Mutations in an antibody Fv designed against a Hyphomicrobiales acyl carrier protein

The binder covers a surface of helices and loops on the acyl carrier protein from Hyphomicrobiales, where a stretch of hydrophobic side chains runs beside a group of charged ones. All structures and effects described here come from computation, and none has been measured.

Target sequence: MSELQAAKAVLSRALFIPEAMIGDDADISAVKPMDSLAFESLVLEIERHLGVEFDVVRLIGVKSVRDLAAVLEKAG

Starting antibody Fv: VH: EVKLVESGGGLVKPGGSLKLSCAASGFTLSSYRMSWVRQTADKRLEWVASIYPDGDTDYSGSVKGRFTISRDIARNILYLQMSSLRSEDTAMYYCARSDHRLYYFDYWGQGTLVTVSA VL: DVVVTQTPLSLPVSLGDQASISCRSSQSSEEYFGLNPFEWYLQKPGQSPKLLIYKVSNRASGVPDRFSGSGSGTDFTLKISRVEAEDLGVYYCFQVYKDTYTFGGGTKLEIK

Predicted structure:
């Protein structure tokens, strides 16, 4: 599974949006506005994918699905 | 209770090396982002380095290539290996903790003084 | 490089005065994830720094309500509505952006 597919899967599970509706270069805010609950779910889904604890500072500056994929690749 | 105790500071000549330790108790060190932050005589604070729960590291530009942050998970100790020391590295060195779900430093040690002088 | 400029460097006050401290960052802290990685720390004489405000405006546990933080984007402010003797010390703003952690230069709050 590519890191782009991993990023879409994580977002799909955290936000309850089908993977097919998530573009490779989409801004994450265009997928769904992020609130505190959605953010917490996102962090938990990232940790489930990685199998290790994930530090939220790695999300600072992430805007697009491709940015998230890069974070997952570096952490994995 | 969370406690951080730094040690290993001292007087060292320019170009020298020194290894700082931070003994952590009351929590599992590898579950947190651990950082070194230093304070110079003029009271300015400067982040030095961080190590993340997954073992990845980041360094400030002023120390990159000269300092190495590391940890001994079994002993619950954080380290800072300093090499090629300069007078500008003279500071009080603090060990600091952050929850990996947050970005601020929630606990700080009392610091250990490093003096780099000819 | 992220640069955080804190003003003033020294803030002499009388007890009971209102105090205001400003920080300006070269890098916006606004994020899609609701992260607002901008904090304020207070270092009292002889002590290590302690968290005062996190996520721009949230007071840390035990911090009196006379402290308030505000701001967005690149501009942030800490206000003390009525300065007490226990508030004296050096205040630092702090920003995390990507892999960089940056403190402001500090503001010494002191009796004039």

Residues are numbered sequentially along each chain. H: and L: mark the binder's heavy and light chains, and residues without a prefix belong to the target.

At the start, H:R33 forms a salt bridge with D55, H:D54 and H:D56 with R58, and H:R101 with E47. H:Y52 and H:Y103 lie against V57. The light chain covers the hydrophobic stretch, including F39, L59 and I60. Each design is built on the incumbent, the best design up to that point, and compared with it.

The first design, with H to Y at position H:100 and Y to L at position L:32, is a predicted hit comparable to the incumbent. In CDR-H3, the tyrosine keeps the histidine's contacts with E53 and D55 and its backbone hydrogen bond to V56, and adds F54. In CDR-L1, the leucine only grazes S29, V62 and K63, whereas the tyrosine rested against S29 and K63. A gain and a loss may cancel, or both mutations may be neutral. Neither is kept.

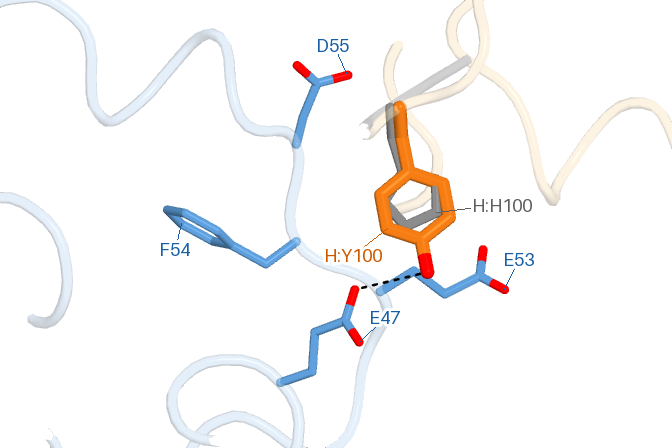
H to Y at position H:100, with the old side chain in gray, the new one in orange and target residues E47, E53, F54 and D55 in blue. Only one of the repeated predictions is pictured each time, with dashes for its possible hydrogen bonds; the description keeps to bonds found in a majority of the models.

F to L at position L:33 yields a binder that is predicted to grip the target more firmly than the incumbent. The phenylalanine of this CDR-L1 position sits among I28, M34, F39, L42, L59 and V62, and leucine retains all of these except L42. A smaller, more flexible side chain may fit this hydrophobic pocket more easily than a rigid ring. The design becomes the incumbent.

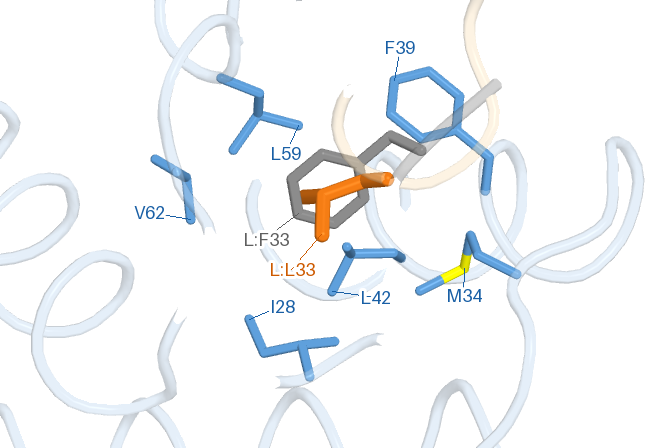
F to L at position L:33, with target residues I28, M34, F39, L42, L59 and V62.

In silico, K to Y at position L:98 should leave affinity about the same. The lysine in CDR-L3 just brushes V57 and I60, while the tyrosine settles against G61. Elsewhere, H:Y52 gains contact with V57 and L:L33 loses V62. Glycine offers a ring little surface to bury, which may explain the lack of benefit. The lysine stays.

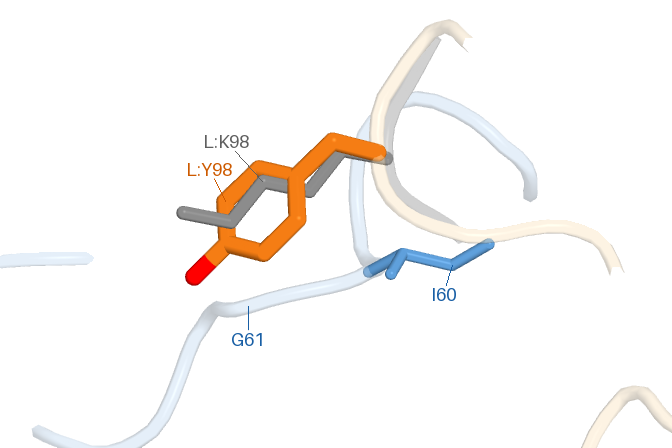
K to Y at position L:98, with target residues I60 and G61.

The design with N to K at position L:36 and V to I at position L:96 is predicted to be a stronger hit than the incumbent. Neither residue at L:36 makes lasting contact with the target. At L:96, in CDR-L3, isoleucine meets V57 and I60 as valine did, with an extra carbon that could fill the space better. The lysine could also act indirectly on CDR-L1, so the gain belongs to the pair. Both are carried forward, although H:R101 loses contact with V43.

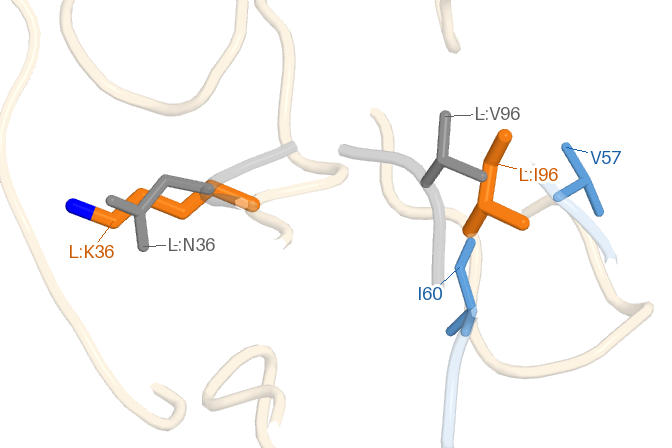
V to I at position L:96 and N to K at position L:36, with target residues V57 and I60.

Y to F at position L:101 gives a binder expected to hold the target about as firmly as the incumbent. Removing the hydroxyl turns a glancing contact between this CDR-L3 ring and V57 into closer packing. The match is chemically reasonable but apparently adds little, and the mutation is not kept.

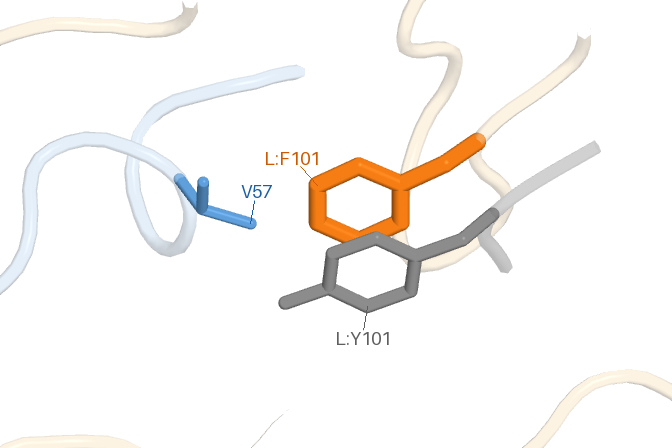
Y to F at position L:101, with target residue V57.

In silico, S to L at position H:31 should have little effect on affinity. Serine and leucine both make only marginal contact with E53, so this CDR-H1 position seems to offer a hydrophobic side chain nothing to cover. A new backbone hydrogen bond from L:Y32 to S29 brings no clear benefit, and the serine stays.

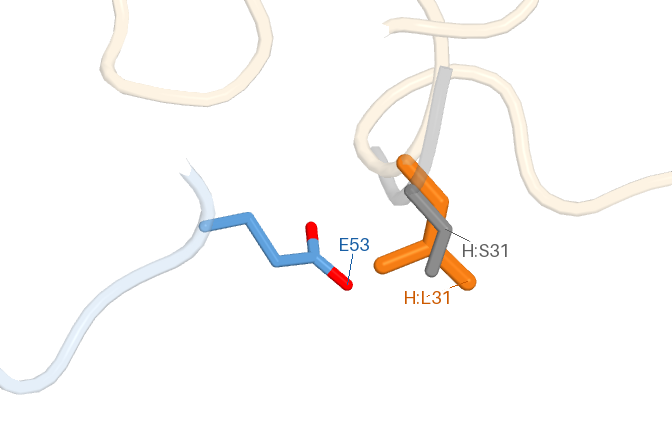
S to L at position H:31, with target residue E53.

With Y to R at position H:52, the binder is predicted to be a far weaker hit than the incumbent. The CDR-H2 tyrosine lies across D55, V57 and R58. Arginine keeps only D55 and brings its positive charge close to R58, whose salt bridge with H:D58 disappears. Lost packing and charge repulsion probably both contribute. The mutation is discarded.

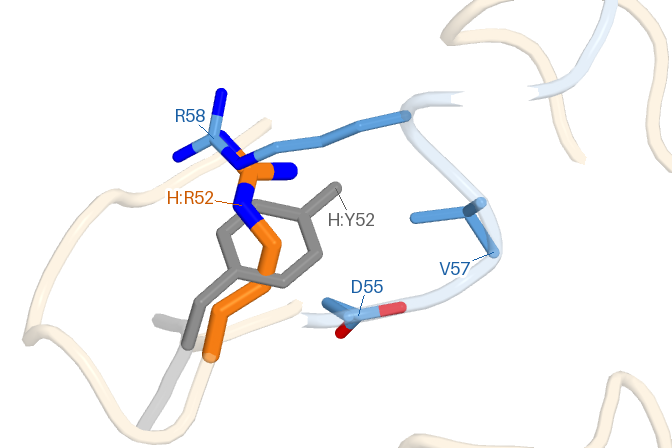
Y to R at position H:52, with target residues D55, V57 and R58.

L to F at position L:33 yields a binder modelled to grip the target less firmly than the incumbent. Relative to leucine in this background, the restored ring gains F39 and L42 but gives up I28, which L:Y32 now contacts along with S29. The result agrees with the earlier substitution in the opposite direction and suggests that fit in this pocket matters more than bulk. Leucine stays.

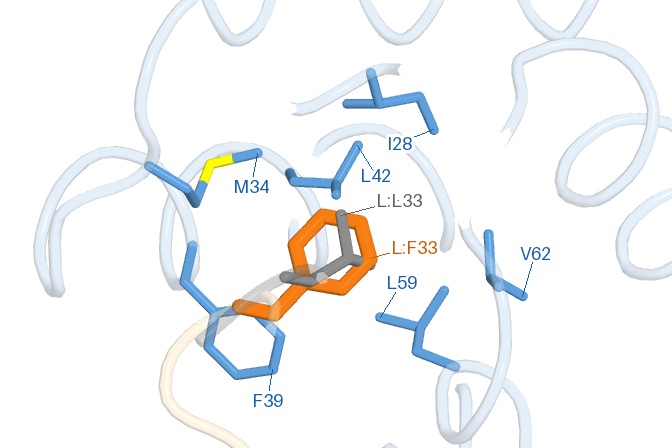
L to F at position L:33, with target residues I28, M34, F39, L42, L59 and V62.

In silico, Y to W at position H:52 together with Y to F at position L:32 should lower affinity sharply. The incumbent's tyrosines contact D55, V57 and R58 from the heavy chain and K63 from the light chain. The mutant has no reliably predicted binding arrangement, so its contacts cannot be compared. Tryptophan may be too bulky, but its effect cannot be separated from the loss of the L:32 hydroxyl. Both are dropped.

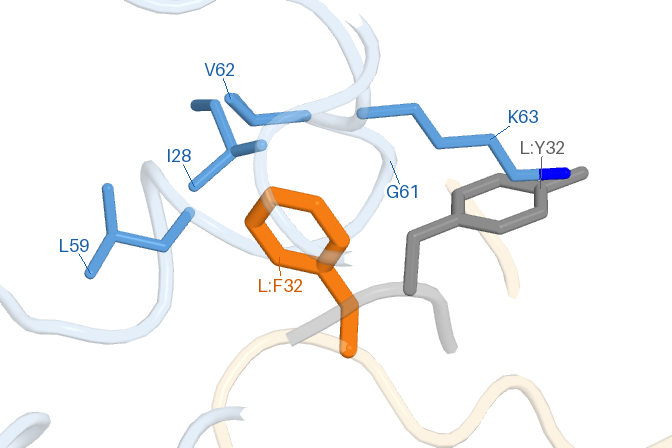
Y to F at position L:32, with target residues I28, L59, G61, V62 and K63.

The design with Y to K at position H:103 is a far weaker predicted hit than the incumbent. This CDR-H3 tyrosine rests on V56, V57 and I60, and with lysine the binder cannot be placed on the target with confidence. A charged group would be costly to bury against these hydrophobic side chains, which is a plausible cause. The lysine is rejected.

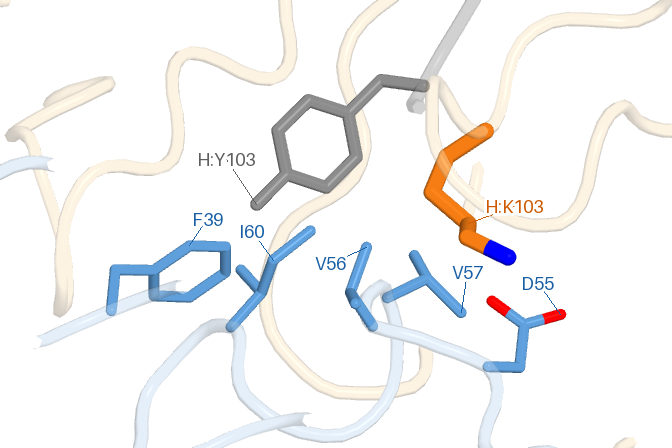
Y to K at position H:103, with target residues F39, D55, V56, V57 and I60.

R to Y at position H:33 produces a binder expected to grip the target much less firmly than the incumbent. The CDR-H1 arginine forms a salt bridge with D55 that a neutral tyrosine cannot reproduce. The modelled complex is too uncertain to show what the ring does instead, and the arginine stays.

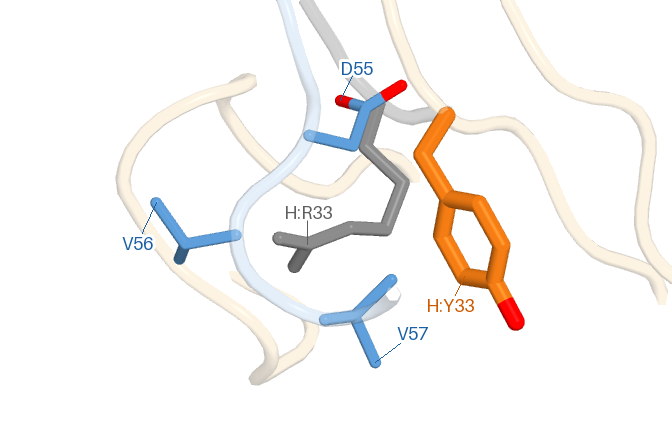
R to Y at position H:33, with target residues D55, V56 and V57.

In silico, Y to N at position H:52 should reduce affinity greatly. No dependable arrangement of the complex emerges. Asparagine is short and polar and is unlikely to span D55, V57 and R58 as the ring does. Because it is uncharged, the result suggests that this position needs packing as well as freedom from repulsion. Tyrosine is retained.

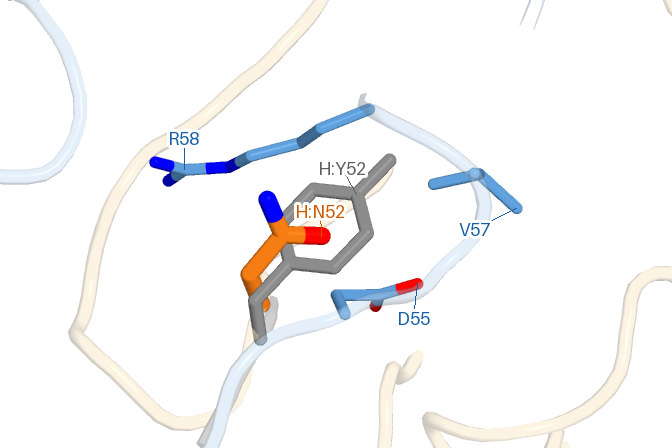
Y to N at position H:52, with target residues D55, V57 and R58.

With I to W at position L:96, the binder is predicted to be a weaker hit than the incumbent. Tryptophan contacts V57 and I60 just as isoleucine does, and L:E30 gains G61, so the contacts alone do not explain the decline. The large ring may crowd a space better suited to a compact side chain. Isoleucine stays.

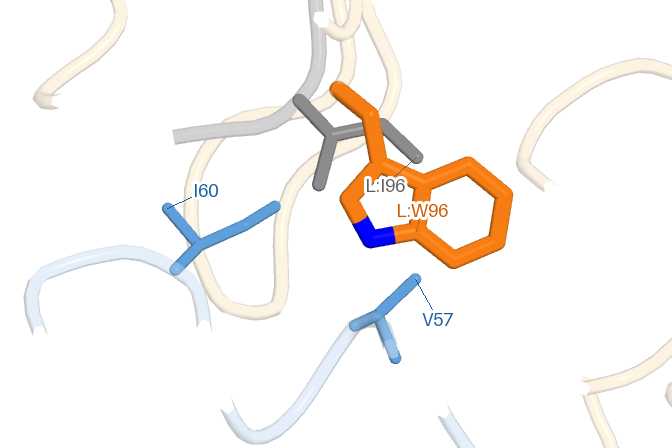
I to W at position L:96, with target residues V57 and I60.

R to L at position H:33 yields a binder whose predicted grip on the target is far looser than the incumbent's. Leucine cannot form the salt bridge with D55, and its placement in the complex is unresolved. An aromatic and an aliphatic replacement now give the same result, which points to the missing positive charge. The mutation is not kept.

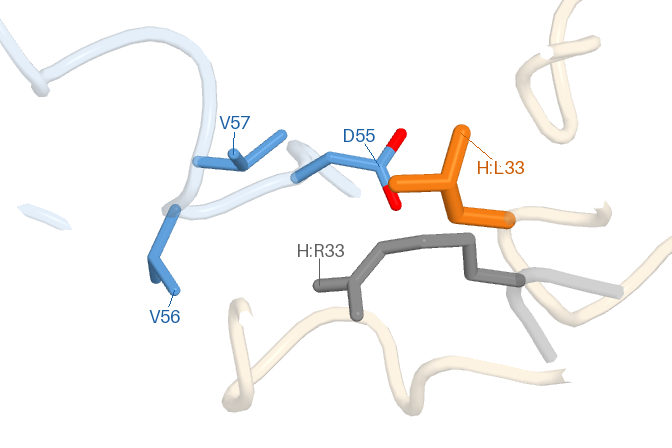
R to L at position H:33, with target residues D55, V56 and V57.

In silico, H to N at position H:100 should leave affinity roughly unchanged. Asparagine trades the histidine's hydrogen bond to E47 for one to E53, while keeping the D55 contact and the backbone hydrogen bond to V56. Neighbouring H:R101 gains contact with V43 and a hydrogen bond to the F54 backbone. The backbone bond to V56 survives with histidine, tyrosine and asparagine, which may explain the tolerance here. Histidine stays.

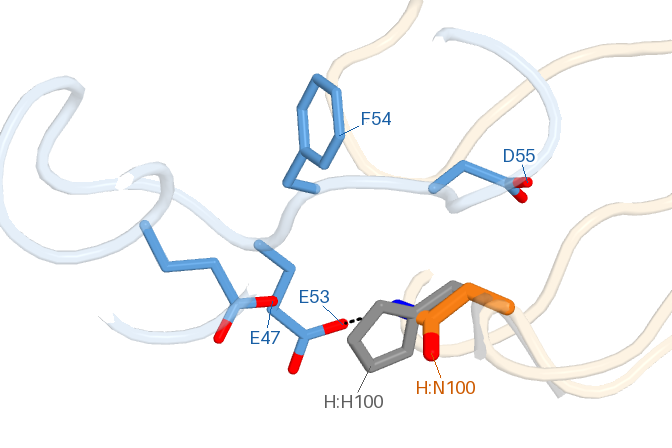
H to N at position H:100, with target residues E47, E53, F54 and D55.

The design with Y to L at position H:103 is predicted to be a stronger hit than the incumbent. Leucine covers V56, V57 and I60 as tyrosine did, and H:R101 gains contact with L44. Taken with the lysine result, this suggests that the site needs a hydrophobic side chain and accommodates a branched aliphatic one better than the tyrosine ring. The design becomes the incumbent.

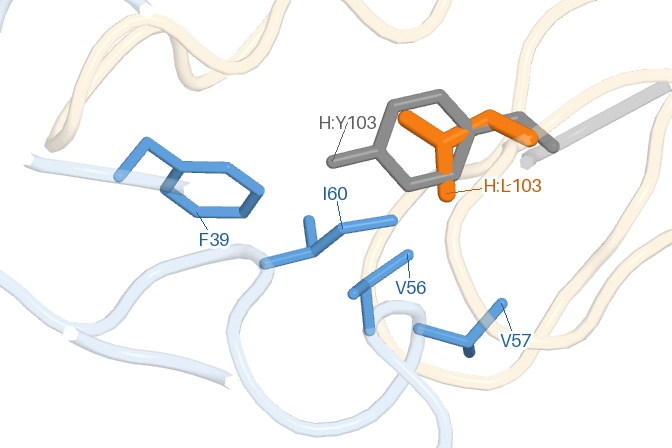
Y to L at position H:103, with target residues F39, V56, V57 and I60.

Y to F at position L:101, now alongside H:L103, gives a binder predicted to hold the target about as firmly as the incumbent. Phenylalanine again sits closer against V57 than tyrosine does, while H:R101 loses L44. The hydroxyl appears to matter little in either background, and the tyrosine stays.

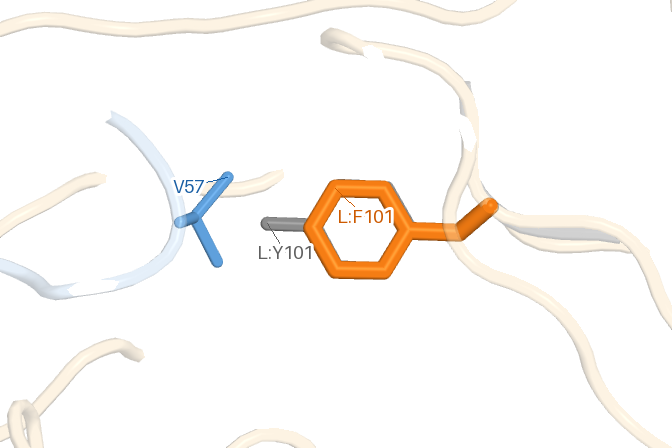
Y to F at position L:101, with target residue V57.

In silico, Y to F at position H:52 together with L to Y at position L:35 should lower affinity substantially. Phenylalanine preserves the contacts with D55, V57 and R58. In CDR-L1, however, tyrosine retains only F39 of the leucine's partners F39, L59 and I60. L:I96 also loses V57, L:Y32 loses K63 and H:R101 loses L44. This pattern suggests that the larger residue at L:35 disturbs the fit, although a cost from the missing H:52 hydroxyl cannot be excluded. Neither mutation is kept.

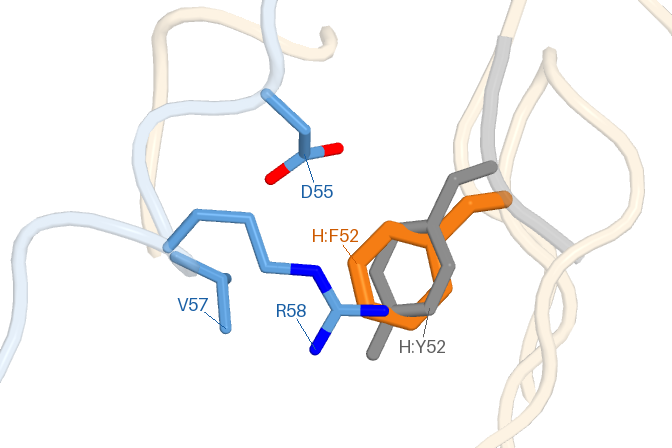
Y to F at position H:52, with target residues D55, V57 and R58.

The best design overall carries Y to L at position H:103, F to L at position L:33, N to K at position L:36 and V to I at position L:96. It is predicted to bind far better than the starting design, with moderate confidence in the modelled interface.

Final sequence: VH: EVKLVESGGGLVKPGGSLKLSCAASGFTLSSYRMSWVRQTADKRLEWVASIYPDGDTDYSGSVKGRFTISRDIARNILYLQMSSLRSEDTAMYYCARSDHRLLYFDYWGQGTLVTVSA VL: DVVVTQTPLSLPVSLGDQASISCRSSQSSEEYLGLKPFEWYLQKPGQSPKLLIYKVSNRASGVPDRFSGSGSGTDFTLKISRVEAEDLGVYYCFQIYKDTYTFGGGTKLEIK

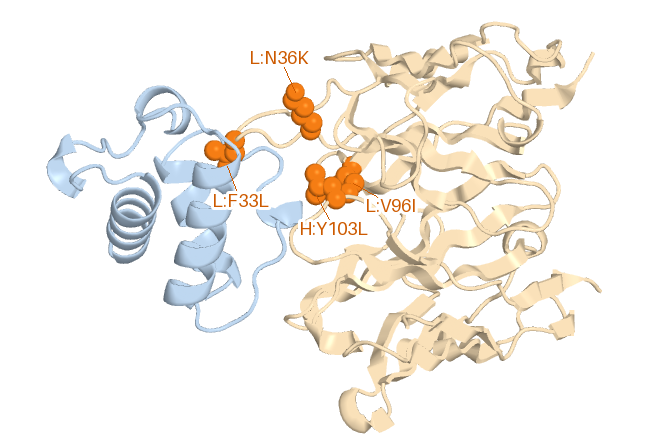
The whole final complex, with the target in pale blue, the binder in pale orange and the side chains that differ from the start as orange spheres.

Against this target, the predictions favor medium-sized aliphatic side chains on the hydrophobic surface. Leucine suits L:33, among I28, M34, F39, L59 and V62, and also H:103, against V56, V57 and I60. Isoleucine at L:96 covers V57 and I60, though its benefit appears only together with lysine at L:36. Leucine at L:35 covers F39, L59 and I60, and is replaced only in a double mutant.

On the charged side, the predictions favor arginine at H:33 opposite D55 and tyrosine at H:52 across D55, V57 and R58. The best design also retains salt bridges from H:D56 and H:D58 to R58 and from H:R101 to E47, along with the backbone hydrogen bond from H:100 to V56. The substitutions tried at H:31, H:100, L:98 and L:101 make little predicted difference. The changes to avoid are large rings at L:33 and L:96, a charge against the hydrophobic patch at H:103, a positive or small polar residue at H:52, and loss of the positive charge facing D55.